# Nanobody designs against alanine--tRNA ligase

The target is alanine--tRNA ligase from Pseudomonadota, possibly a single domain of the enzyme.

Target sequence: MRHCEAHVIRADSNGLLLDQTVFYPRGGGQAGDTGYLILDDGTRLRIADTRLAIFDGAGPDEALHIPDQDQDSVLERFVVGQRVHAQIDWERRYRHMRLHTAAHLLCSIVPFPIDGCSITAEHARLDFVTTDTLSRDSINAALAELVEKGAMVSTSTMSDETFEANAELVRTMNVKPPAGTGRVRLVIIDGTDLQPCGGTHVASTSEVGVVRVAKMEKKTARTRRVVLALD

Starting nanobody, numbered sequentially along the chain: QVQLQESGGGLVQAGGSLRLSCAASGSDFKILLTGWYRQAPGKQRELLASIFGEPNLNYADSVKDRFTISRDNAKNTVYLQINSLKPEDTAVYYCNSLAEDEKRELGFYWGQGTQVTVSS

Predicted structure:
């Protein structure tokens, strides 16, 4: 979804909360969305970032929409109860989705735990815990094959209790357990990869398009960094 | 509504081999991740190997040179080849699978186990 209708439920110096939103708040290594909140008369408020709300009264997954600077006069029109059209910068978000799915494909190719992950519109960066030398050519060939396969990408959830009861098996997937929010969301790349992830993904691996290793480096004695780019 | 059934256990002399099977059945299901476990008398259940797809295999250090996990998707069956068996491998062997049921809901399913007994 690229846009939705919503109402302002809170507005203060930190930003705005809506009763529903399409904006992804930064999390799981993926950057938060940018975009606009738009009034019925076409007046636009630029949203420069989206973060999880962490103040008293915020829900566990509420998104704080952070206006760009220098919009004071426009911002005063966004009061509690105001109807807005929320619209994300779709081309930027779609690059996040492509790169995040590519990162999961990389996890299936490189069988080591990750120590860090960053997804932006320009790159997907993964830090693998290993002393092994990784091959750029092998990774690129495997990525191309997995994209060509066009596997279905889907999501499902389960309770933290069910997940924890089977934690030993789940840990073989080389990702950290989710934060204890009561539910865990799993991203499934059919026949290829399964991991807890709250981020946004494409619906088929073919939608990743052309992806390649842009950079590889030995970050530390035990850490190998791989950076993916879409061109 | 996914059911798992282990088979292929039995009595075998030390040094022998067995191929254990974990066959899945039910209506309109998909097996995503399977692990083989064992539990010896008086011990905790331990994970031996897991498979999600061919490149996504995992083995416990204690068995990685003797055990091999594999999958036949056409038969909805996961195998554990267990070689060079020792009396300390005597246990009930179980499979546990993460699967999507007919309602597209995820769950973990256990088989009832198959006994492996290794004589000296």
């Amino acid at each position: 979804m690229r846009h939705c209708e919503a109402h302002v439920i809170r507005a203060d110096s930190n930003g705005l909360l809506l009763d529903q939103t399409v904006f992804y708040p930064r999390g799981g290594g993926q950057a938060g969305d940018t975009g606009y909140l738009i009034l019925d008369d076409g007046t636009r408020l630029r949203i420069a970032d989206t973060r999880l709300a962490i103040f008293d009264g915020a829900g566990p997954d509420e998104a704080l929409h952070i206006p760009d600077q220098d919009q004071d006069s426009v911002l005063e029109r966004f009061v509690v109860g105001q109807r807005v059209h929320a619209q994300i910068d779709w081309e930027r978000r779609y690059r996040h989705m492509r790169l995040h799915t590519a990162a999961h494909l990389l996890c299936s190719i490189v069988p080591f735990p990750i120590d860090g992950c960053s997804i932006t519109a320009e790159h997907a960066r993964l830090d693998f815990v290993t002393t092994d030398t990784l091959s750029r050519d092998s990774i690129n060939a495997a990525l191309a094959e997995l994209v060509e396969k066009g596997a279905m990408v889907s999501t499902s959830t389960m309770s933290d209790e069910t997940f924890e009861a089977n934690a030993e098996l789940v840990r073989t997937m080389n990702v950290k357990p989710p934060a204890g929010t009561g539910r865990v969301r799993l991203v499934i790349i059919d026949g290829t990869d399964l991991q807890p992830c709250g981020g946004t993904h494409v619906a088929s691996t073919s939608e990743v398009g052309v992806v390649r290793v842009a950079k590889m480096e030995k970050k530390t004695a035990r850490t190998r960094r791989v950076v993916l780019a879409l061109d | 509504q996914v059911q798992l059934q282990e088979s292929g256990g039995g009595l075998v002399q030390a040094g022998g081999s067995l191929r254990l099977s974990c066959a899945a059945s039910g209506s309109d299901f998909k097996i995503l991740l399977t692990g083989w476990y064992r539990q010896a008398p008086g011990k905790q259940r331990e994970l031996l190997a897991s498979i999600f797809g061919e490149p996504n295999l995992n083995y416990a250090d204690s068995v990685k040179d003797r055990f091999t996990i594999s999958r036949d998707n056409a038969k909805n069956t996961v195998y554990l080849q267990i070689n060079s068996l020792k009396p300390e491998d005597t246990a009930v062997y179980y499979c546990n699978s993460l699967a999507e049921d007919e309602k597209r809901e995820l769950g973990f399913y256990w088989g009832q186990g198959t006994q492996v007994t290794v004589s000296s």

All structures and outcomes here are computed predictions, and none has been checked by experiment.

## The CDR2 turn and the end of CDR1

The first design makes the edit G53S in the binder's CDR2 and scores level with the starting sequence. Glycine and serine both only graze target G191, so the added hydroxyl finds no partner. The start remains the template on which edits are made.

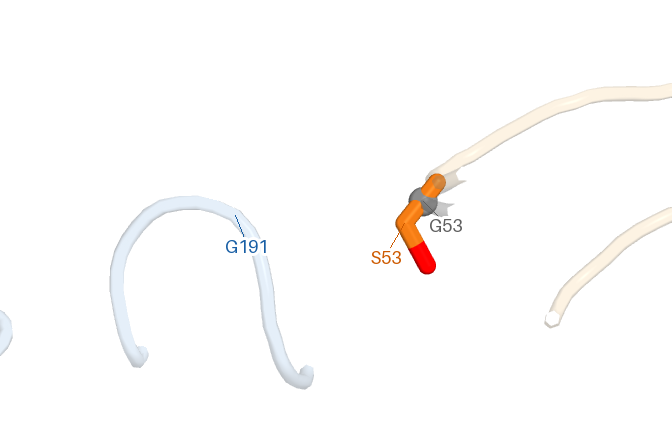
G53S beside target G191, with the old side chain in gray, the new one in orange and target residues in blue. Only one of the repeated predictions is pictured each time, with dashes for its possible hydrogen bonds; the description keeps to bonds found in a majority of the models.

T34E, in CDR1, is disfavored by the calculation. Threonine lies at the edge of target L169, while glutamate keeps no lasting contact, although binder F52 gains one with target G191. A charged group may be poorly suited to a spot so near a hydrophobic surface. The edit is dropped.

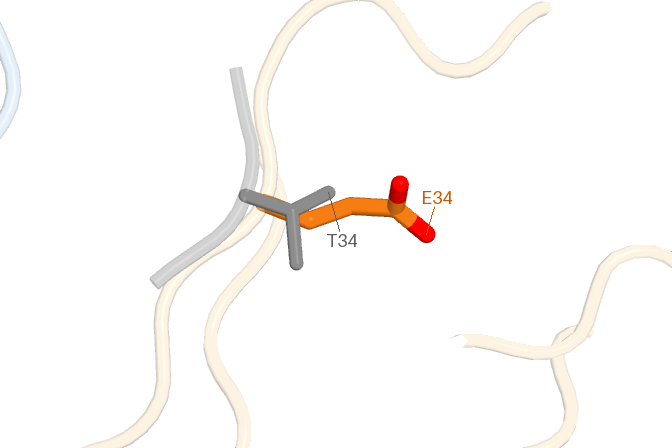
T34E, with no target residue near enough to be drawn.

Next door, G35S scores below the template and is also dropped. Both residues just brush target L169. Binder F52 again reaches target G191, but binder L33 loses target M173, and binder S50 loses its hydrogen bond and packing with target T172. Even a small side chain here may disturb how the neighbors sit.

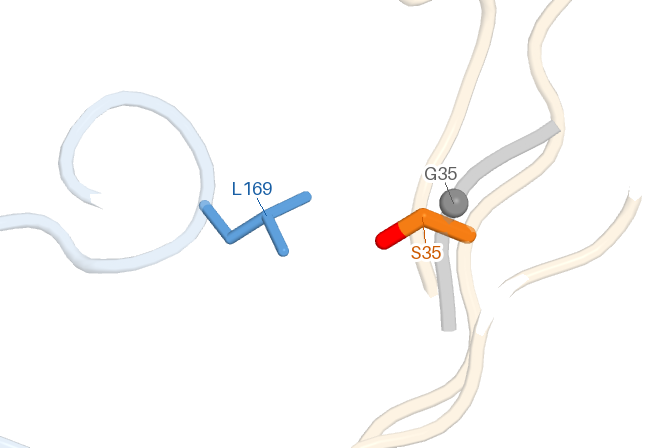
G35S next to target L169.

## CDR3 and the hydrophobic patch

L98V has no clear predicted effect, so the template stands. Leucine skims target M158, L186 and L194, whereas valine rests against L194. Binder F52, N56 and R104 gain contacts with target G191, S108 and S156, respectively, perhaps offsetting the same L33 and S50 losses seen with G35S. Those losses alone evidently need not lower the score.

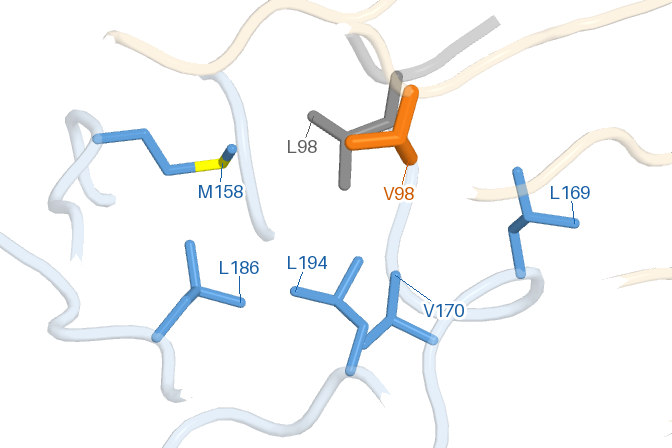
L98V among target M158, L169, V170, L186 and L194.

With F108S, the design again scores about even and is not kept. The phenylalanine ring covers target M158, T162, N166, L169 and V170, and serine trades all this for a hydrogen bond to N166. The binder shifts, losing the same L33 and S50 contacts while its F52, L98 and E100 engage target G191, N166 and S156. The new placement may compensate for the missing ring.

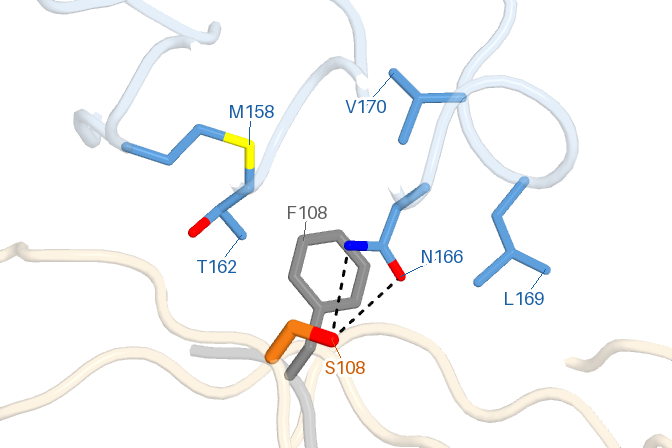
F108S facing target M158, T162, N166, L169 and V170.

## Side chains along CDR2 and CDR3

The predicted effect of N56K, in CDR2, is positive. Asparagine makes only glancing contact with target S108 and T192, but lysine lies against target M173, and binder E54 forms a salt bridge with target K149. Lysine's long hydrocarbon stem plausibly suits the methionine surface. This design becomes the template.

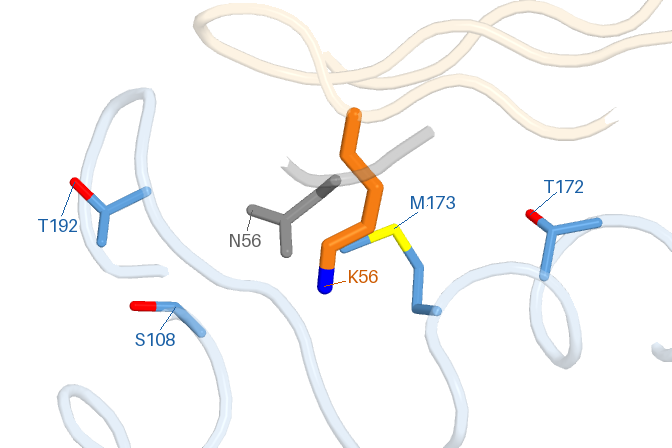
N56K with target S108, T172, M173 and T192.

F108Y scores below the new template and is set aside. Tyrosine keeps the ring's contacts with target M158, T162 and N166, exchanges V170 for L169, and hydrogen-bonds to the N166 backbone. Binder Y37, K56 and R104 also gain hydrogen bonds, while the L33 contact with target M173 and the S50 contacts with target T172 disappear. Since serine is tolerated here, polarity alone is an unlikely cause; the enlarged ring may fit less well.

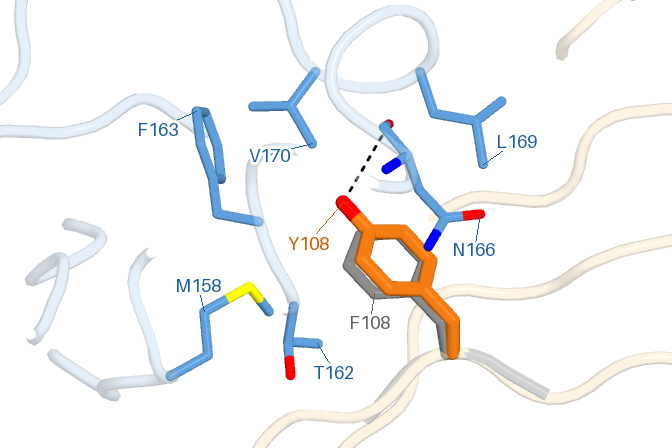
F108Y against target M158, T162, F163, N166, L169 and V170.

The calculation also disfavors N58Q, in CDR2. Asparagine both touches target T172 and hydrogen-bonds to its backbone. Glutamine keeps only the packing, and binder K56 loses its contact with target M173. One extra methylene probably carries the amide past its partner, and N58 is retained.

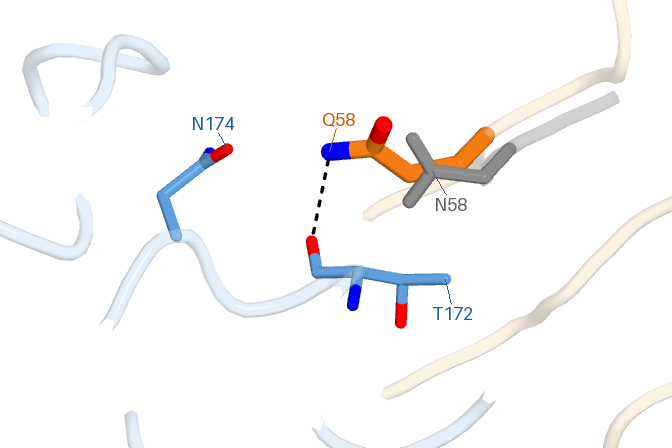
N58Q near target T172 and N174.

## Where CDR1 and CDR2 meet the target

For L32S, in CDR1, the predicted effect is negative. Leucine nestles against target I188 and L194, while serine holds neither. Binder K30 loses its salt bridge to target D190, and binder E100 comes close to that like charge. New contacts from binder I31 and R104 apparently cannot make up for the lost hydrophobic packing and poorer charge pairing, so L32 stays.

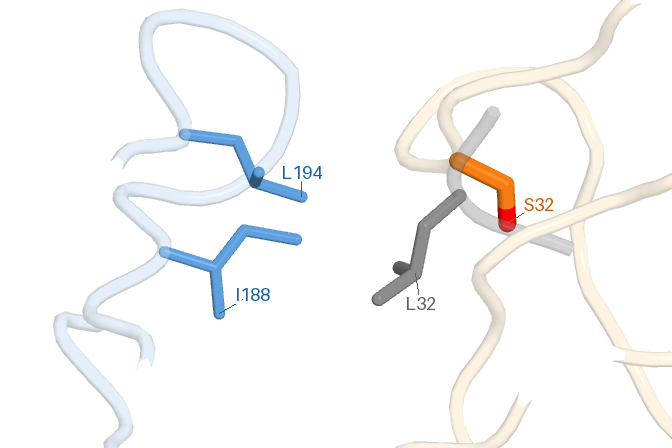
L32S beside target I188 and L194.

F52I, in CDR2, is favored by the calculation. Phenylalanine spans target M173, T192, D193 and L194, and the smaller isoleucine keeps the last two. Binder L33 moves from target M173 to L194, binder P55 meets target S108, and binder K56 forms a salt bridge with target D193. Binder L98 loses target L194, and the bridge from binder E54 to target K149 breaks. The compact side chain may let CDR2 settle more snugly. The template now carries F52I/N56K.

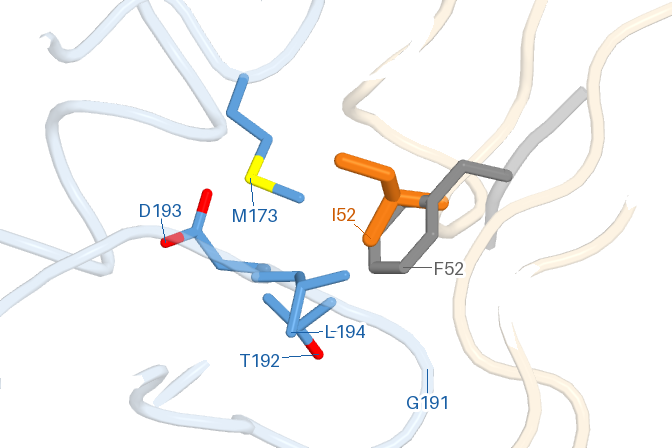
F52I with target M173, G191, T192, D193 and L194.

T34N scores far below this template and is discarded. Like threonine, asparagine is only marginally in touch with target L169. Binder S50 loses its packing with target T172, and binder K56 loses both packing and a backbone hydrogen bond with target M173. As glutamate is also disfavored here, threonine's branched shape may support the binder's local structure, though the direct contacts do not explain so large a drop.

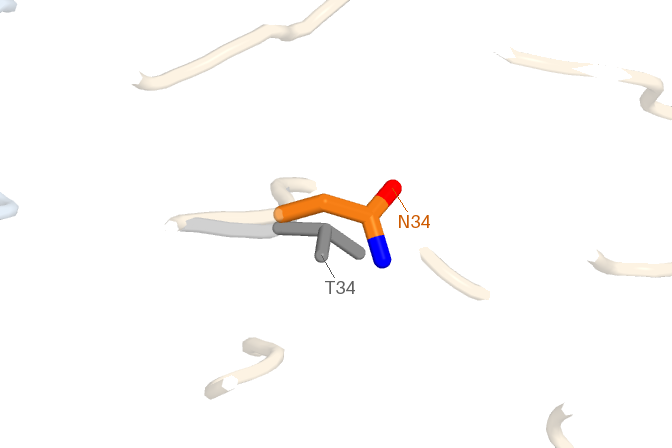
T34N, shown without target residues because none is close enough.

The design with P55R, in CDR2, scores above the template. Proline contacts only target S108, whereas arginine lies along S108 and I109 and forms a salt bridge with target E145. Binder K56 shifts its packing from target M173 to P111. The gain likely comes from a side chain that can cover helix surface and still reach an acid. The template becomes F52I/P55R/N56K.

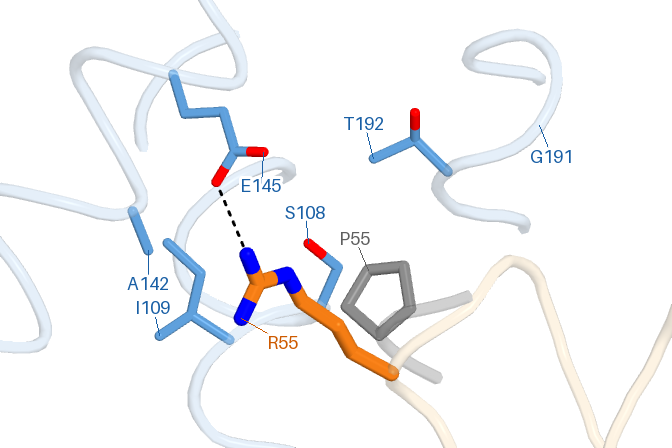
P55R alongside target S108, I109, A142, E145, G191 and T192.

## CDR3 and the rim of the interface

N96V, at the base of CDR3, has a negative predicted effect and is not kept. Asparagine sits lightly by target N166 and L169, and valine presses against L169. Binder I52, K56 and L98 gain contacts, but binder S50 loses its hold on target T172 and I52 loses target M173, which it touches in this template. Extra hydrophobic contact here may come at the expense of CDR2's fit.

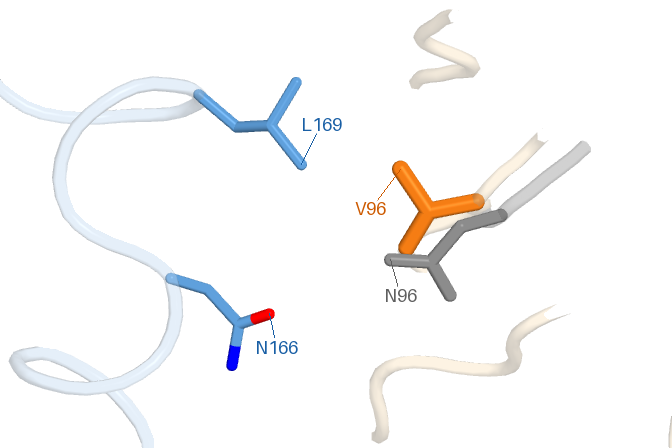
N96V near target N166 and L169.

R104M, also in CDR3, is neither favored nor disfavored, and the template is unchanged. Both side chains scarcely reach target S156, suggesting that the charge contributes little.

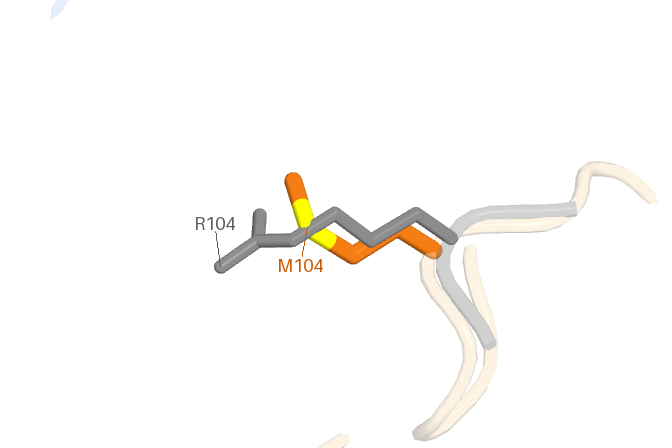
R104M, with no target residue within drawing range.

K30F, in CDR1, scores about the same as the template, which keeps its lysine. The salt bridge to target D190 disappears, and phenylalanine finds no stable partner. That bridge seems dispensable, so its loss is unlikely to account for the L32S result alone.

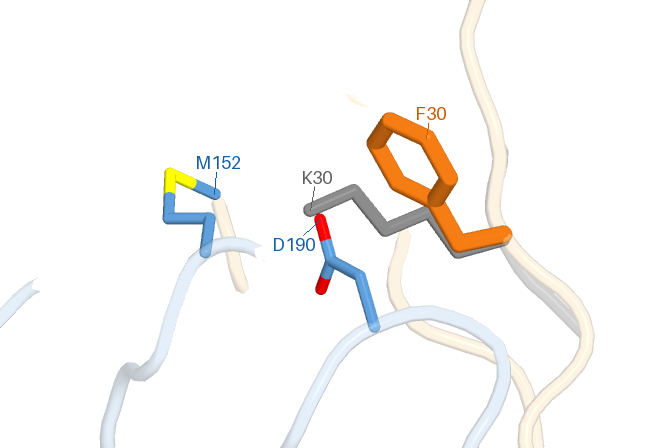
K30F near target M152 and D190.

## The resulting design

The best design carries F52I/P55R/N56K. It scores far above the start, and its interface is predicted with confidence.

Final sequence: QVQLQESGGGLVQAGGSLRLSCAASGSDFKILLTGWYRQAPGKQRELLASIIGERKLNYADSVKDRFTISRDNAKNTVYLQINSLKPEDTAVYYCNSLAEDEKRELGFYWGQGTQVTVSS

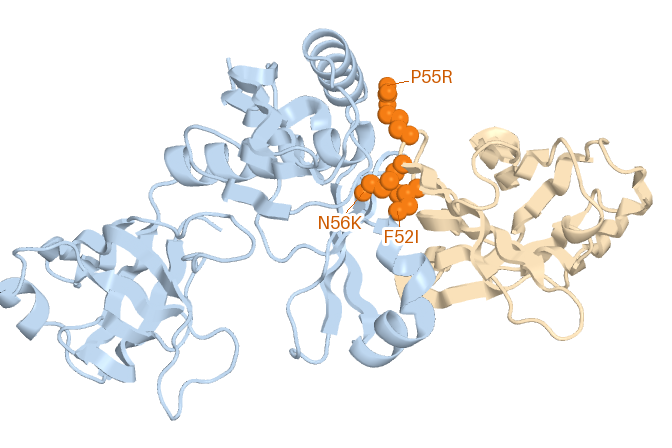
The final complex, with the target in pale blue, the binder in pale orange and the side chains that differ from the start as orange spheres.

## What this target wants from a binder

The predictions favor a CDR2 that combines compact hydrophobic packing with long, positively charged side chains. Binder I52 sits against target M173, D193 and L194. Binder R55 covers target S108 and I109 and pairs with E145, while binder K56 meets target P111, hydrogen-bonds to the M173 backbone and pairs with D193. Short polar residues, binder S50 and N58, hydrogen-bond to target T172.

Hydrophobic residues carry most of the remaining interface, with leucine favored over serine at binder position 32, against target I188 and L194. Binder L33 and framework L47 meet target L169, and binder L106 lies along target S156 to M158, though these three are never edited. Binder F108 covers target M158 and the helix from T162 to V170; serine scores similarly there, with a shifted pose.

The predictions argue against glutamate and especially asparagine at binder position 34, serine at 35, glutamine at 58, valine at 96 and tyrosine at 108. Binder positions 30, 53, 98 and 104 each tolerate the one edit tried, without a predicted gain.